Client: The target is large ribosomal subunit protein uL30: MPKKLKIKLVKSPIGYSWDQKDTVKRLGLKKLNQVVIKDDLPQIRGMIRKVKHLVEVEEIEEGGSNA

The starting antibody Fv, numbered sequentially along each chain, is: VH: QVQLVQSGAEVKKPGASVKVSCKASGYTSTSRAVHWVRQAPGQGLEWMGRIFPSLDMIKYAPRLQDRVTMTRDTSTSTVYMELSSLRSEDTAVYYCARRLRGHRGGQYVWGQGTTVTVSS VL: DVVMTQSPLSLPVTLGQPASISCKSSQSDLDDLGDTSFNWFQQRPGQSPRRLIYKVSILASGVPDRFSGSGSGTDFTLKISRVEAEDVGVYYCMQVSFPSSTFGQGTRLEIK

The two are predicted to dock like this:
């Protein structure tokens, strides 16, 4: 399975550029403190870099799923 | 195989700063986070923070956030941890660590450790 | 701040006997997906730490199956079914409380 990233919106995008607001939305982040899981792909890392002042990132442990 | 090679031992006076380096060898640059963990003599492990070098995104342990700075030099595959306003309780072995590639593992590779001694 | 409390802090064990180490965290850390990132590390004398268990109960690569982890909420346990001489060392629990991490104070396992 591809490597995954856990991404959390930790600061409101209000007051930032439209491009940054759109990037937050495209990451699937709608609410403050919301967490999403994304594949660790170059385009996802590019989006994170664009909004690195608004998000926190963590590596996900793979293997041994709770399901 | 990835190795993490750290800078050598340091002896510092109270109030000084120390900067420890951690260089990845055995492959080109990676997207993995690098963690810093320290251990005072006879004491347990303390997580200091971590950096994602390719993203330049950093999280510090709350107890240390006012005194620790983590940076990176992607051209040399090196990360740095700098601790300022040193006190005697900062005497410790400082480790860098990162996860191994691939899903099998769940293991980390650890640097050899850097002893920092803070004394008058 | 999350506080991780281990017990016992010193654990003398006879070779071949079971051992059990408890860890309690001051707050549960379930993410939006119901997952918890709870780990156990081992540090043998004179060595760097190594991870034994992640995600509460999953053995890391190369770790013998005599080690097992369990727990939920704020209470977690590491068990060794039959202690061997190579198991001497200090054992640490660690919880990721995104985006920070916290270690327990450690449990020193010794052979009687």
């Amino acid at each position: 399975m591809p490597k995954k990233l856990k991404i959390k919106l930790v600061k409101s995008p209000i007051g930032y550029s439209w491009d940054q607001k759109d990037t937050v939305k495209r990451l699937g982040l709608k609410k403050l403190n919301q967490v999403v899981i994304k594949d660790d792909l170059p385009q996802i890392r590019g989006m994170i870099r664009k909004v690195k002042h608004l998000v926190e990132v963590e590596e996900i442990e793979e293997g041994g799923s709770n399901a | 195989q990835v190795q993490l090679v750290q800078s050598g031992a340091e002896v510092k006076k109270p109030g000084a700063s120390v900067k420890v380096s951690c260089k990845a060898s055995g492959y080109t640059s990676t997207s993995r986070a690098v963690h810093w963990v320290r251990q005072a003599p006879g004491q347990g492990l303390e997580w200091m923070g971590r950096i994602f070098p390719s993203l330049d995104m950093i999280k510090y342990a709350p107890r240390l956030q006012d005194r620790v700075t983590m940076t990176r030099d992607t051209s040399t595959s090196t990360v740095y941890m700098e601790l300022s306003s040193l006190r005697s309780e900062d005497t410790a072995v400082y480790y860098c660590a990162r996860r191994l590639r691939g899903h099998r593992g769940g293991q980390y590779v650890w640097g050899q450790g850097t002893t920092v001694t803070v004394s008058s | 701040d999350v506080v991780m409390t281990q017990s016992p802090l010193s654990l003398p064990v006879t070779l071949g006997q079971p051992a059990s180490i408890s860890c309690k965290s001051s707050q549960s850390d379930l993410d939006d997906l119901g997952d918890t990132s709870f780990n156990w590390f081992q540090q043998r004398p004179g060595q760097s730490p190594r991870r034994l268990i992640y995600k509460v109960s999953i053995l890391a690569s190369g770790v013998p199956d005599r080690f097992s982890g369990s727990g939920s909420g704020t209470d977690f346990t590491l068990k060794i079914s039959r202690v061997e001489a190579e198991d001497v060392g200090v054992y640490y629990c660690m919880q990721v409380s995104f985006p920070s991490s916290t270690f327990g104070q450690g449990t020193r396992l010794e052979i009687k």

Consultant: Every structure and outcome here is a computed prediction, not a measurement.

Client: The first mutant is light D35N, at an aspartate with no steady target contact. What happens?

Consultant: Predicted binding is about the same, so the parent sequence, meaning the best design so far, stays. The asparagine only grazes target K6, I37 and N66, probably too lightly to matter.

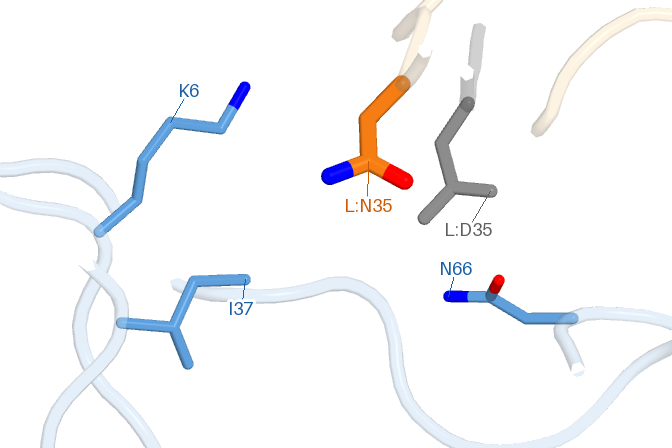
Light D35N near target K6, I37 and N66, with the old side chain gray, the new one orange and target residues blue. Dashes in these pictures mark polar contacts in a single prediction; a bond that most other predictions lack is treated as absent in the text.

Client: Heavy F52 lies against target V57, E58 and E59. What about F52N?

Consultant: It is expected to bind about as well. The asparagine hydrogen-bonds to target E59, while heavy R50 loses its salt bridge to target E58. New contacts may offset that loss and the missing ring.

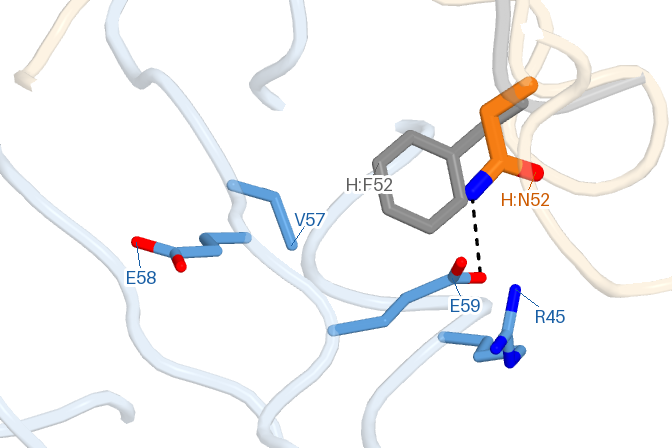
Heavy F52N with target R45, V57, E58 and E59.

Client: And heavy H103N + light F98P? The histidine has no steady contact, while the phenylalanine covers target K6, K8, V35 and E56 through E58.

Consultant: Predicted binding hardly changes. The proline only brushes target E56 and E58, and heavy N103 makes no lasting contact. Despite its broad footprint, the ring appears dispensable in this pair.

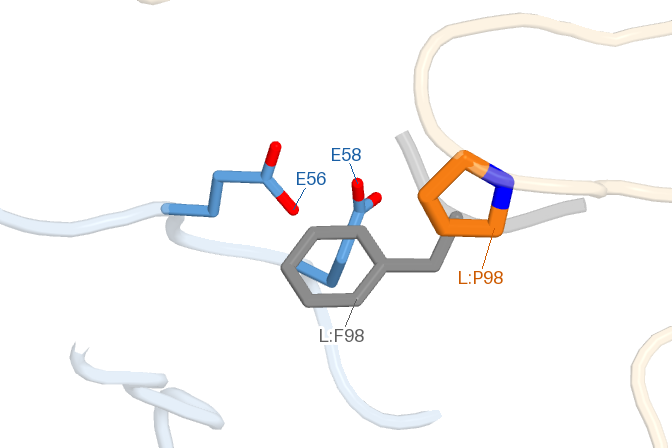
Light F98P with target E56 and E58, the old binder laid onto the new pose.

Client: Heavy S31 hydrogen-bonds to target K3 and, through its backbone, R45. How does S31Q fare?

Consultant: It is expected to be a comparable binder. Glutamine keeps the backbone bond and adds packing and a hydrogen bond with target R45, but gives up K3, apparently an even trade.

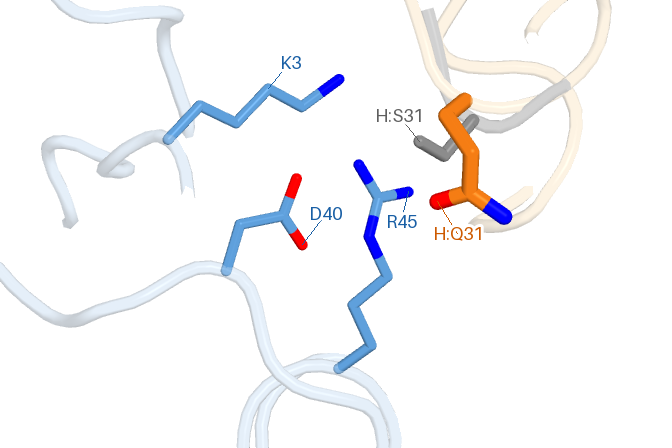
Heavy S31Q with target K3, D40 and R45.

Client: What of light S37G, where the serine just reaches target E61?

Consultant: Predicted binding stays level. Glycine has no steady contact, suggesting that the serine contributes little. The starting design remains the parent sequence.

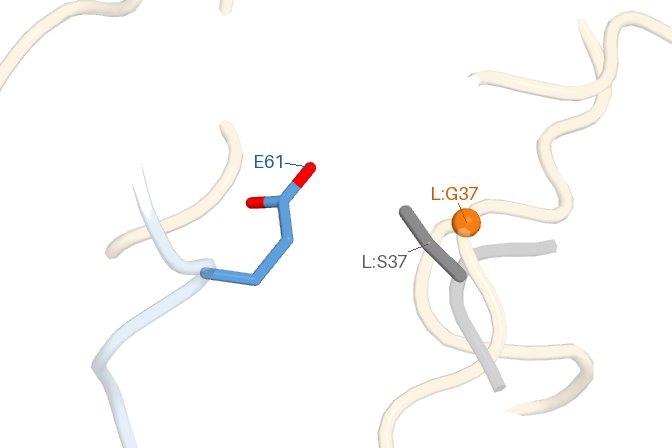
Light S37G beside target E61.

Client: Next is heavy L55N + light D31T. The leucine rests on the target helix at R45, I48 and R49, and the aspartate forms a salt bridge with target K6.

Consultant: This is expected to be a far weaker binder, and no reliable bound structure emerges. Losing hydrophobic cover on the helix, the charge pair, or both could be responsible.

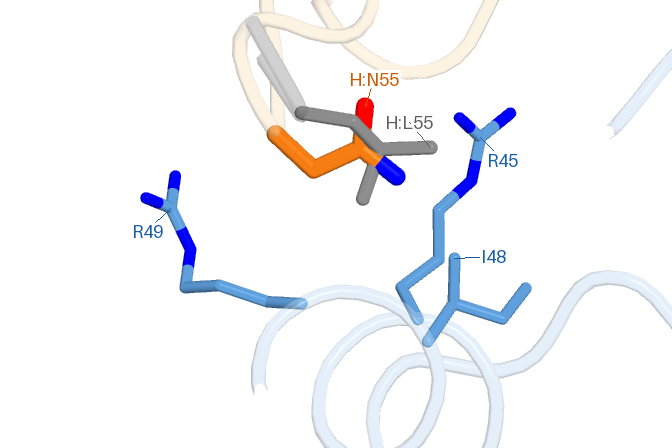
Heavy L55N with target R45, I48 and R49.

Client: Heavy F52I again replaces the ring over target V57, E58 and E59. What follows?

Consultant: It is predicted to boost binding and joins the parent sequence. Isoleucine only skims target R45, V57 and E59, while heavy R32 gains a salt bridge to target D40 and packing against E59. Since asparagine makes no difference here, a compact hydrophobic residue may let the neighboring loops settle better, though the contacts don't clearly explain the gain.

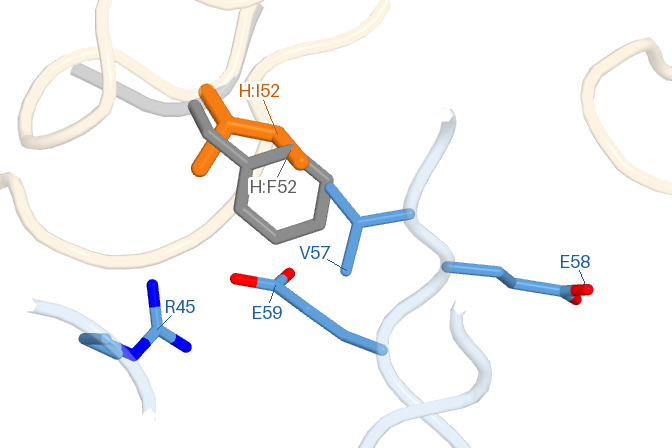
Heavy F52I with target R45, V57, E58 and E59.

Client: How about heavy L100G + light V96I? The leucine has no steady contact, and the valine grazes target E58.

Consultant: The pair is predicted to diminish binding. Contacts at both positions look unchanged, although heavy R32 loses target D40. Glycine might loosen CDR-H3, or isoleucine might crowd its neighbors.

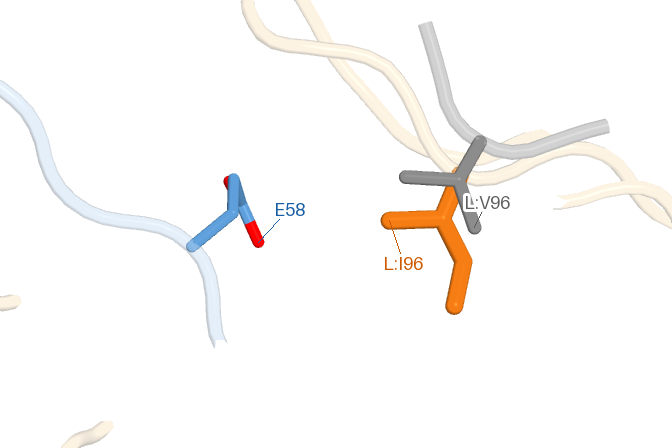
Light V96I beside target E58.

Client: Light K55 lies against target E61 and hydrogen-bonds to the backbone of E61 and G63. What does K55S do?

Consultant: It is expected to give a weaker binder. Serine makes no steady contact, and light I58 comes off target G64. Lysine's length and positive tip probably help hold this acidic loop.

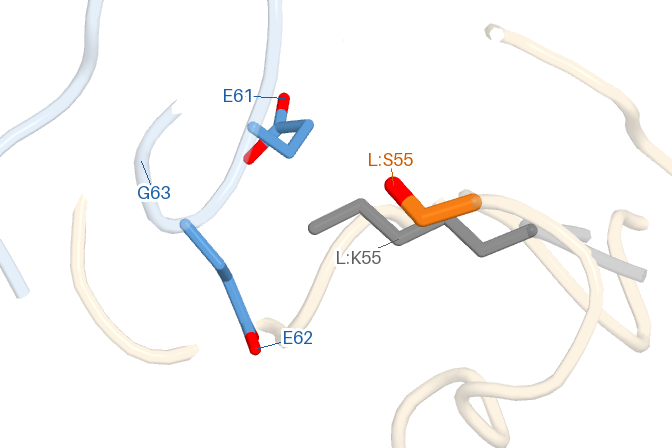
Light K55S with target E61, E62 and G63.

Client: Consider heavy D56Y + light N39R. The aspartate pairs with target K52, and the asparagine lightly touches target E61.

Consultant: Together they are predicted to diminish binding greatly. Arginine gains a salt bridge to target E61, but tyrosine merely brushes K52. The lost charge pair is a plausible cause, though the bulky arginine could also fit poorly.

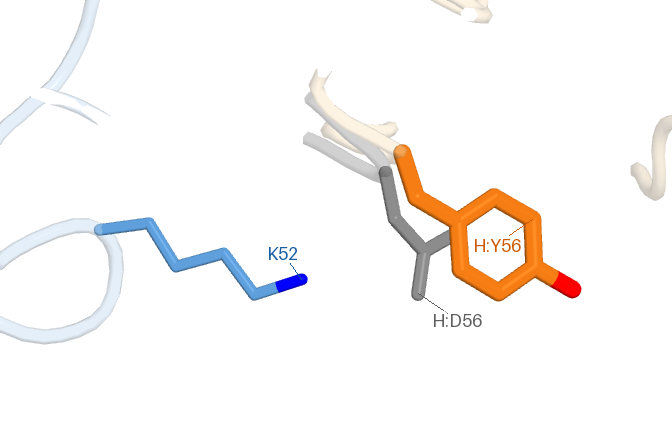
Heavy D56Y beside target K52.

Client: And heavy S54R, at a serine hydrogen-bonded to target R45?

Consultant: Expect a much weaker binder. The arginine presses against target R45, bringing positive charges together, and heavy L55 loses its packing against target R49. Repulsion and bulk beside this basic helix are the likely reasons.

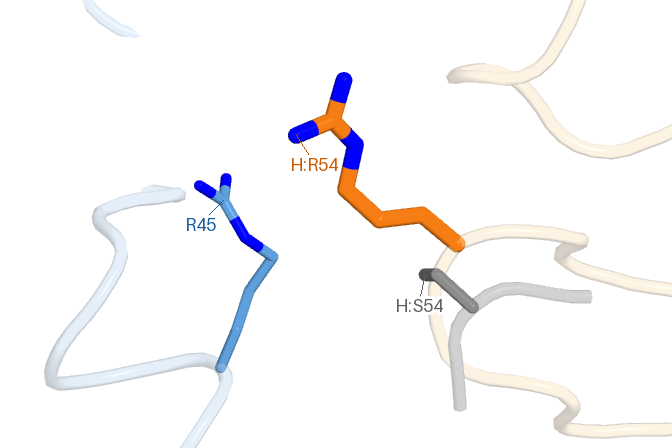
Heavy S54R beside target R45.

Client: Heavy R50 hydrogen-bonds to the backbone of target V57, and heavy D56 pairs with target K52. What about heavy R50G + heavy D56N?

Consultant: This mutant is predicted to diminish binding sharply, and it cannot be placed on the target with confidence. Glycine has no side chain to reach the strand, and asparagine lacks the negative charge. Either loss may matter.

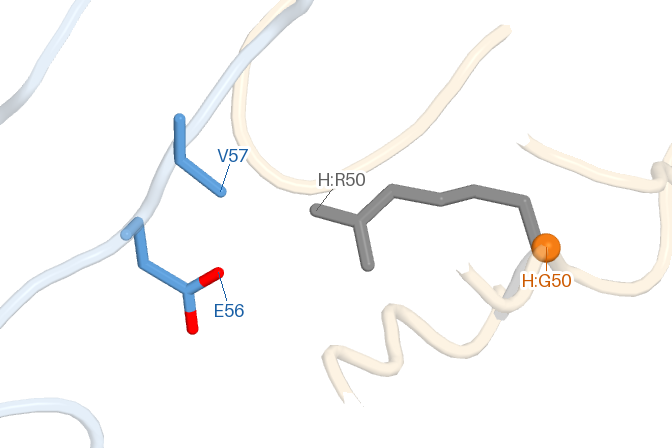
Heavy R50G with target E56 and V57, the mutant laid onto the earlier design's pose.

Client: Light D29 has no steady target contact. How does D29G do?

Consultant: Predicted binding is essentially unchanged. Glycine makes no contact either, and the loop seems to tolerate it. The parent sequence still carries only heavy F52I.

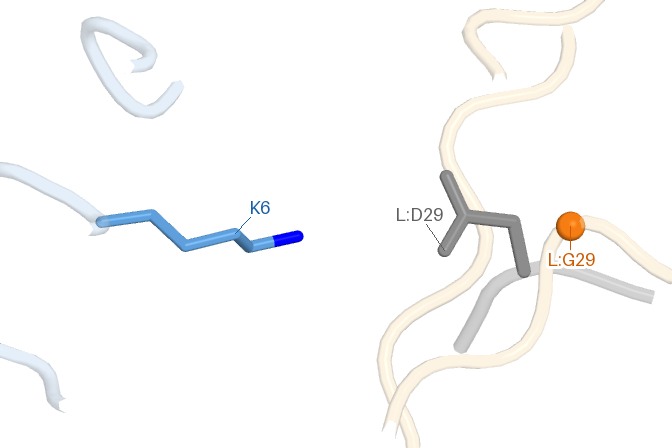
Light D29G with target K6.

Client: Next, heavy M57Y + light D32L. The methionine nestles against target K52, V55 and V57, while the aspartate currently has no steady contact.

Consultant: It is expected to be a far weaker binder. Tyrosine hydrogen-bonds to the backbone of target V55 and leans on E56, and leucine meets target V35. However, heavy L55 loses target R49, and heavy R32 loses target D40. The rigid ring may fit poorly where flexible methionine sits, but the light edit could contribute.

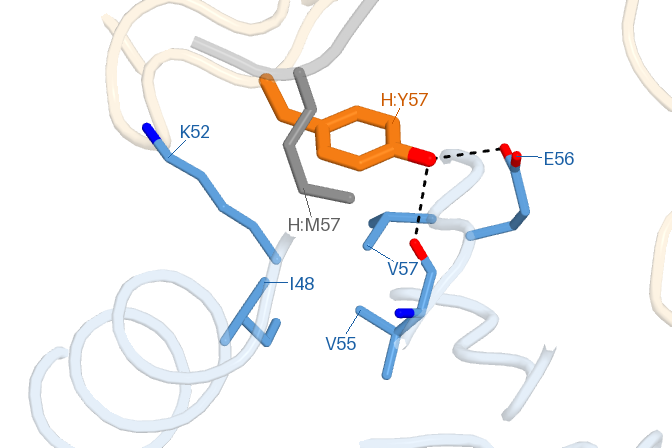
Heavy M57Y with target I48, K52, V55, E56 and V57.

Client: What about heavy M57V + light N39Y, changing that same methionine and the asparagine that grazes target E61?

Consultant: These edits are predicted to diminish binding severely. Valine keeps only target V57, and tyrosine scarcely reaches E61. Valine is probably too short to fill the methionine's space, although neither edit is seen alone.

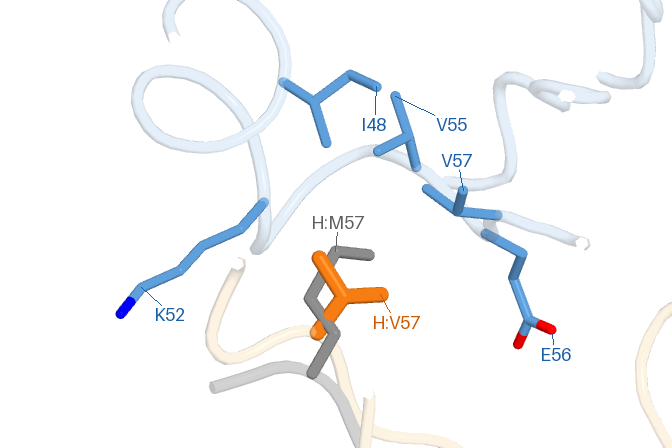
Heavy M57V with target I48, K52, V55, E56 and V57.

Client: And light D32M + light K55N? The aspartate has no steady partner, and the lysine holds the target backbone at E61 and G63.

Consultant: A weaker binder is expected. Methionine settles against target V35 and E58, but asparagine only brushes E61. As with light K55S, shortening the lysine probably costs its hold on the loop.

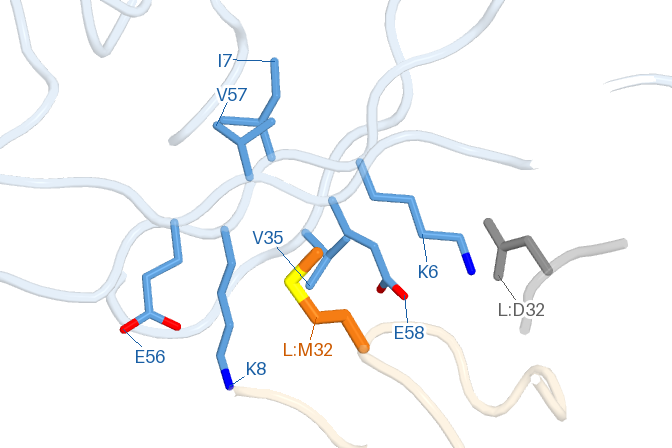
Light D32M with target K6, K8, V35 and E58, the old binder laid onto the new pose.

Client: How does light D35N + light V96T fare? The aspartate has no steady contact, and the valine skims target E58.

Consultant: The pair is predicted to boost binding, and both edits enter the parent sequence. Asparagine rests against target N66, while threonine makes no steady contact. Salt bridges form from heavy R50 to target E58 and from light D32 to target K8, though heavy R32 loses its bridge to D40. Light D35N alone is neutral in the starting design, so the gain may depend on the threonine, the combination or the presence of heavy F52I.

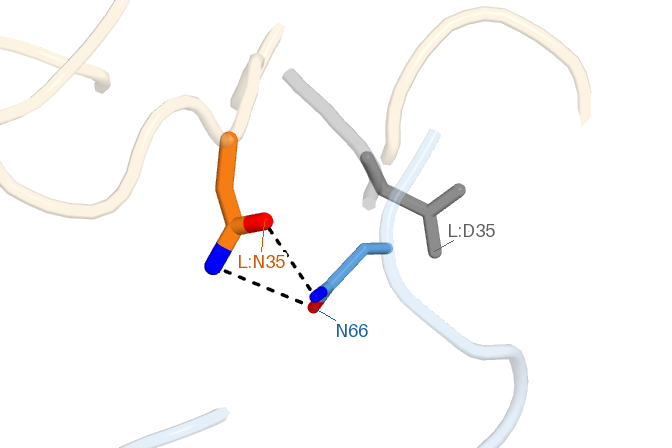
Light D35N with target N66, the old binder laid onto the new pose.

Client: Light I58 now lies against target G63 and G64. What does I58N do?

Consultant: It is expected to give a stronger binder and is carried forward. Asparagine contacts target G64 and S65 and hydrogen-bonds to the S65 backbone, while light Y54 gains packing against target G63 and G64. A glycine-rich loop exposes its backbone, which probably favors an amide over a hydrocarbon.

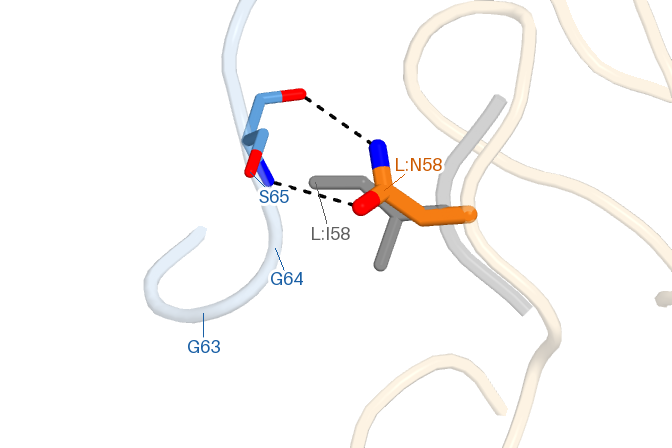
Light I58N with target G63, G64 and S65.

Client: Which design is best overall?

Consultant: The one with heavy F52I + light D35N + light I58N + light V96T. Its interface is confidently modelled, and it is expected to be a far stronger binder than the start. Its sequence is: VH: QVQLVQSGAEVKKPGASVKVSCKASGYTSTSRAVHWVRQAPGQGLEWMGRIIPSLDMIKYAPRLQDRVTMTRDTSTSTVYMELSSLRSEDTAVYYCARRLRGHRGGQYVWGQGTTVTVSS VL: DVVMTQSPLSLPVTLGQPASISCKSSQSDLDDLGNTSFNWFQQRPGQSPRRLIYKVSNLASGVPDRFSGSGSGTDFTLKISRVEAEDVGVYYCMQTSFPSSTFGQGTRLEIK

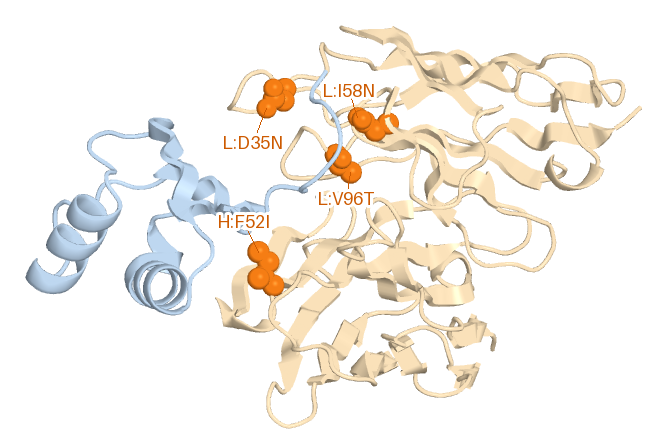
The final complex, with the target pale blue, the binder pale orange and side chains that differ from the start as orange spheres.

Client: What does this target want from a binder?

Consultant: At the target's basic helix, the predictions favor small, polar heavy S54 beside R45, hydrophobic heavy L55 over I48, acidic heavy D56 opposite K52, and flexible heavy M57 reaching V55 and V57. Along the adjacent strand, they favor heavy R50 bonding to target V57 and E58, with compact, hydrophobic heavy I52 nearby. Support for heavy R50, L55, D56 and M57 comes only from paired edits.

At the target's loop from E61 onward, they favor long, positive light K55 and an amide at light 58, both bonding to backbone. Light N35 and T96 are favored as a pair.

They argue against a bulky positive residue beside target R45 and against shortening light K55. More tentatively, they disfavor removing the charge opposite target K52, putting a ring or short branch at heavy 57, or enlarging light N39. Added contacts alone do not ensure better predicted binding when these anchors are lost.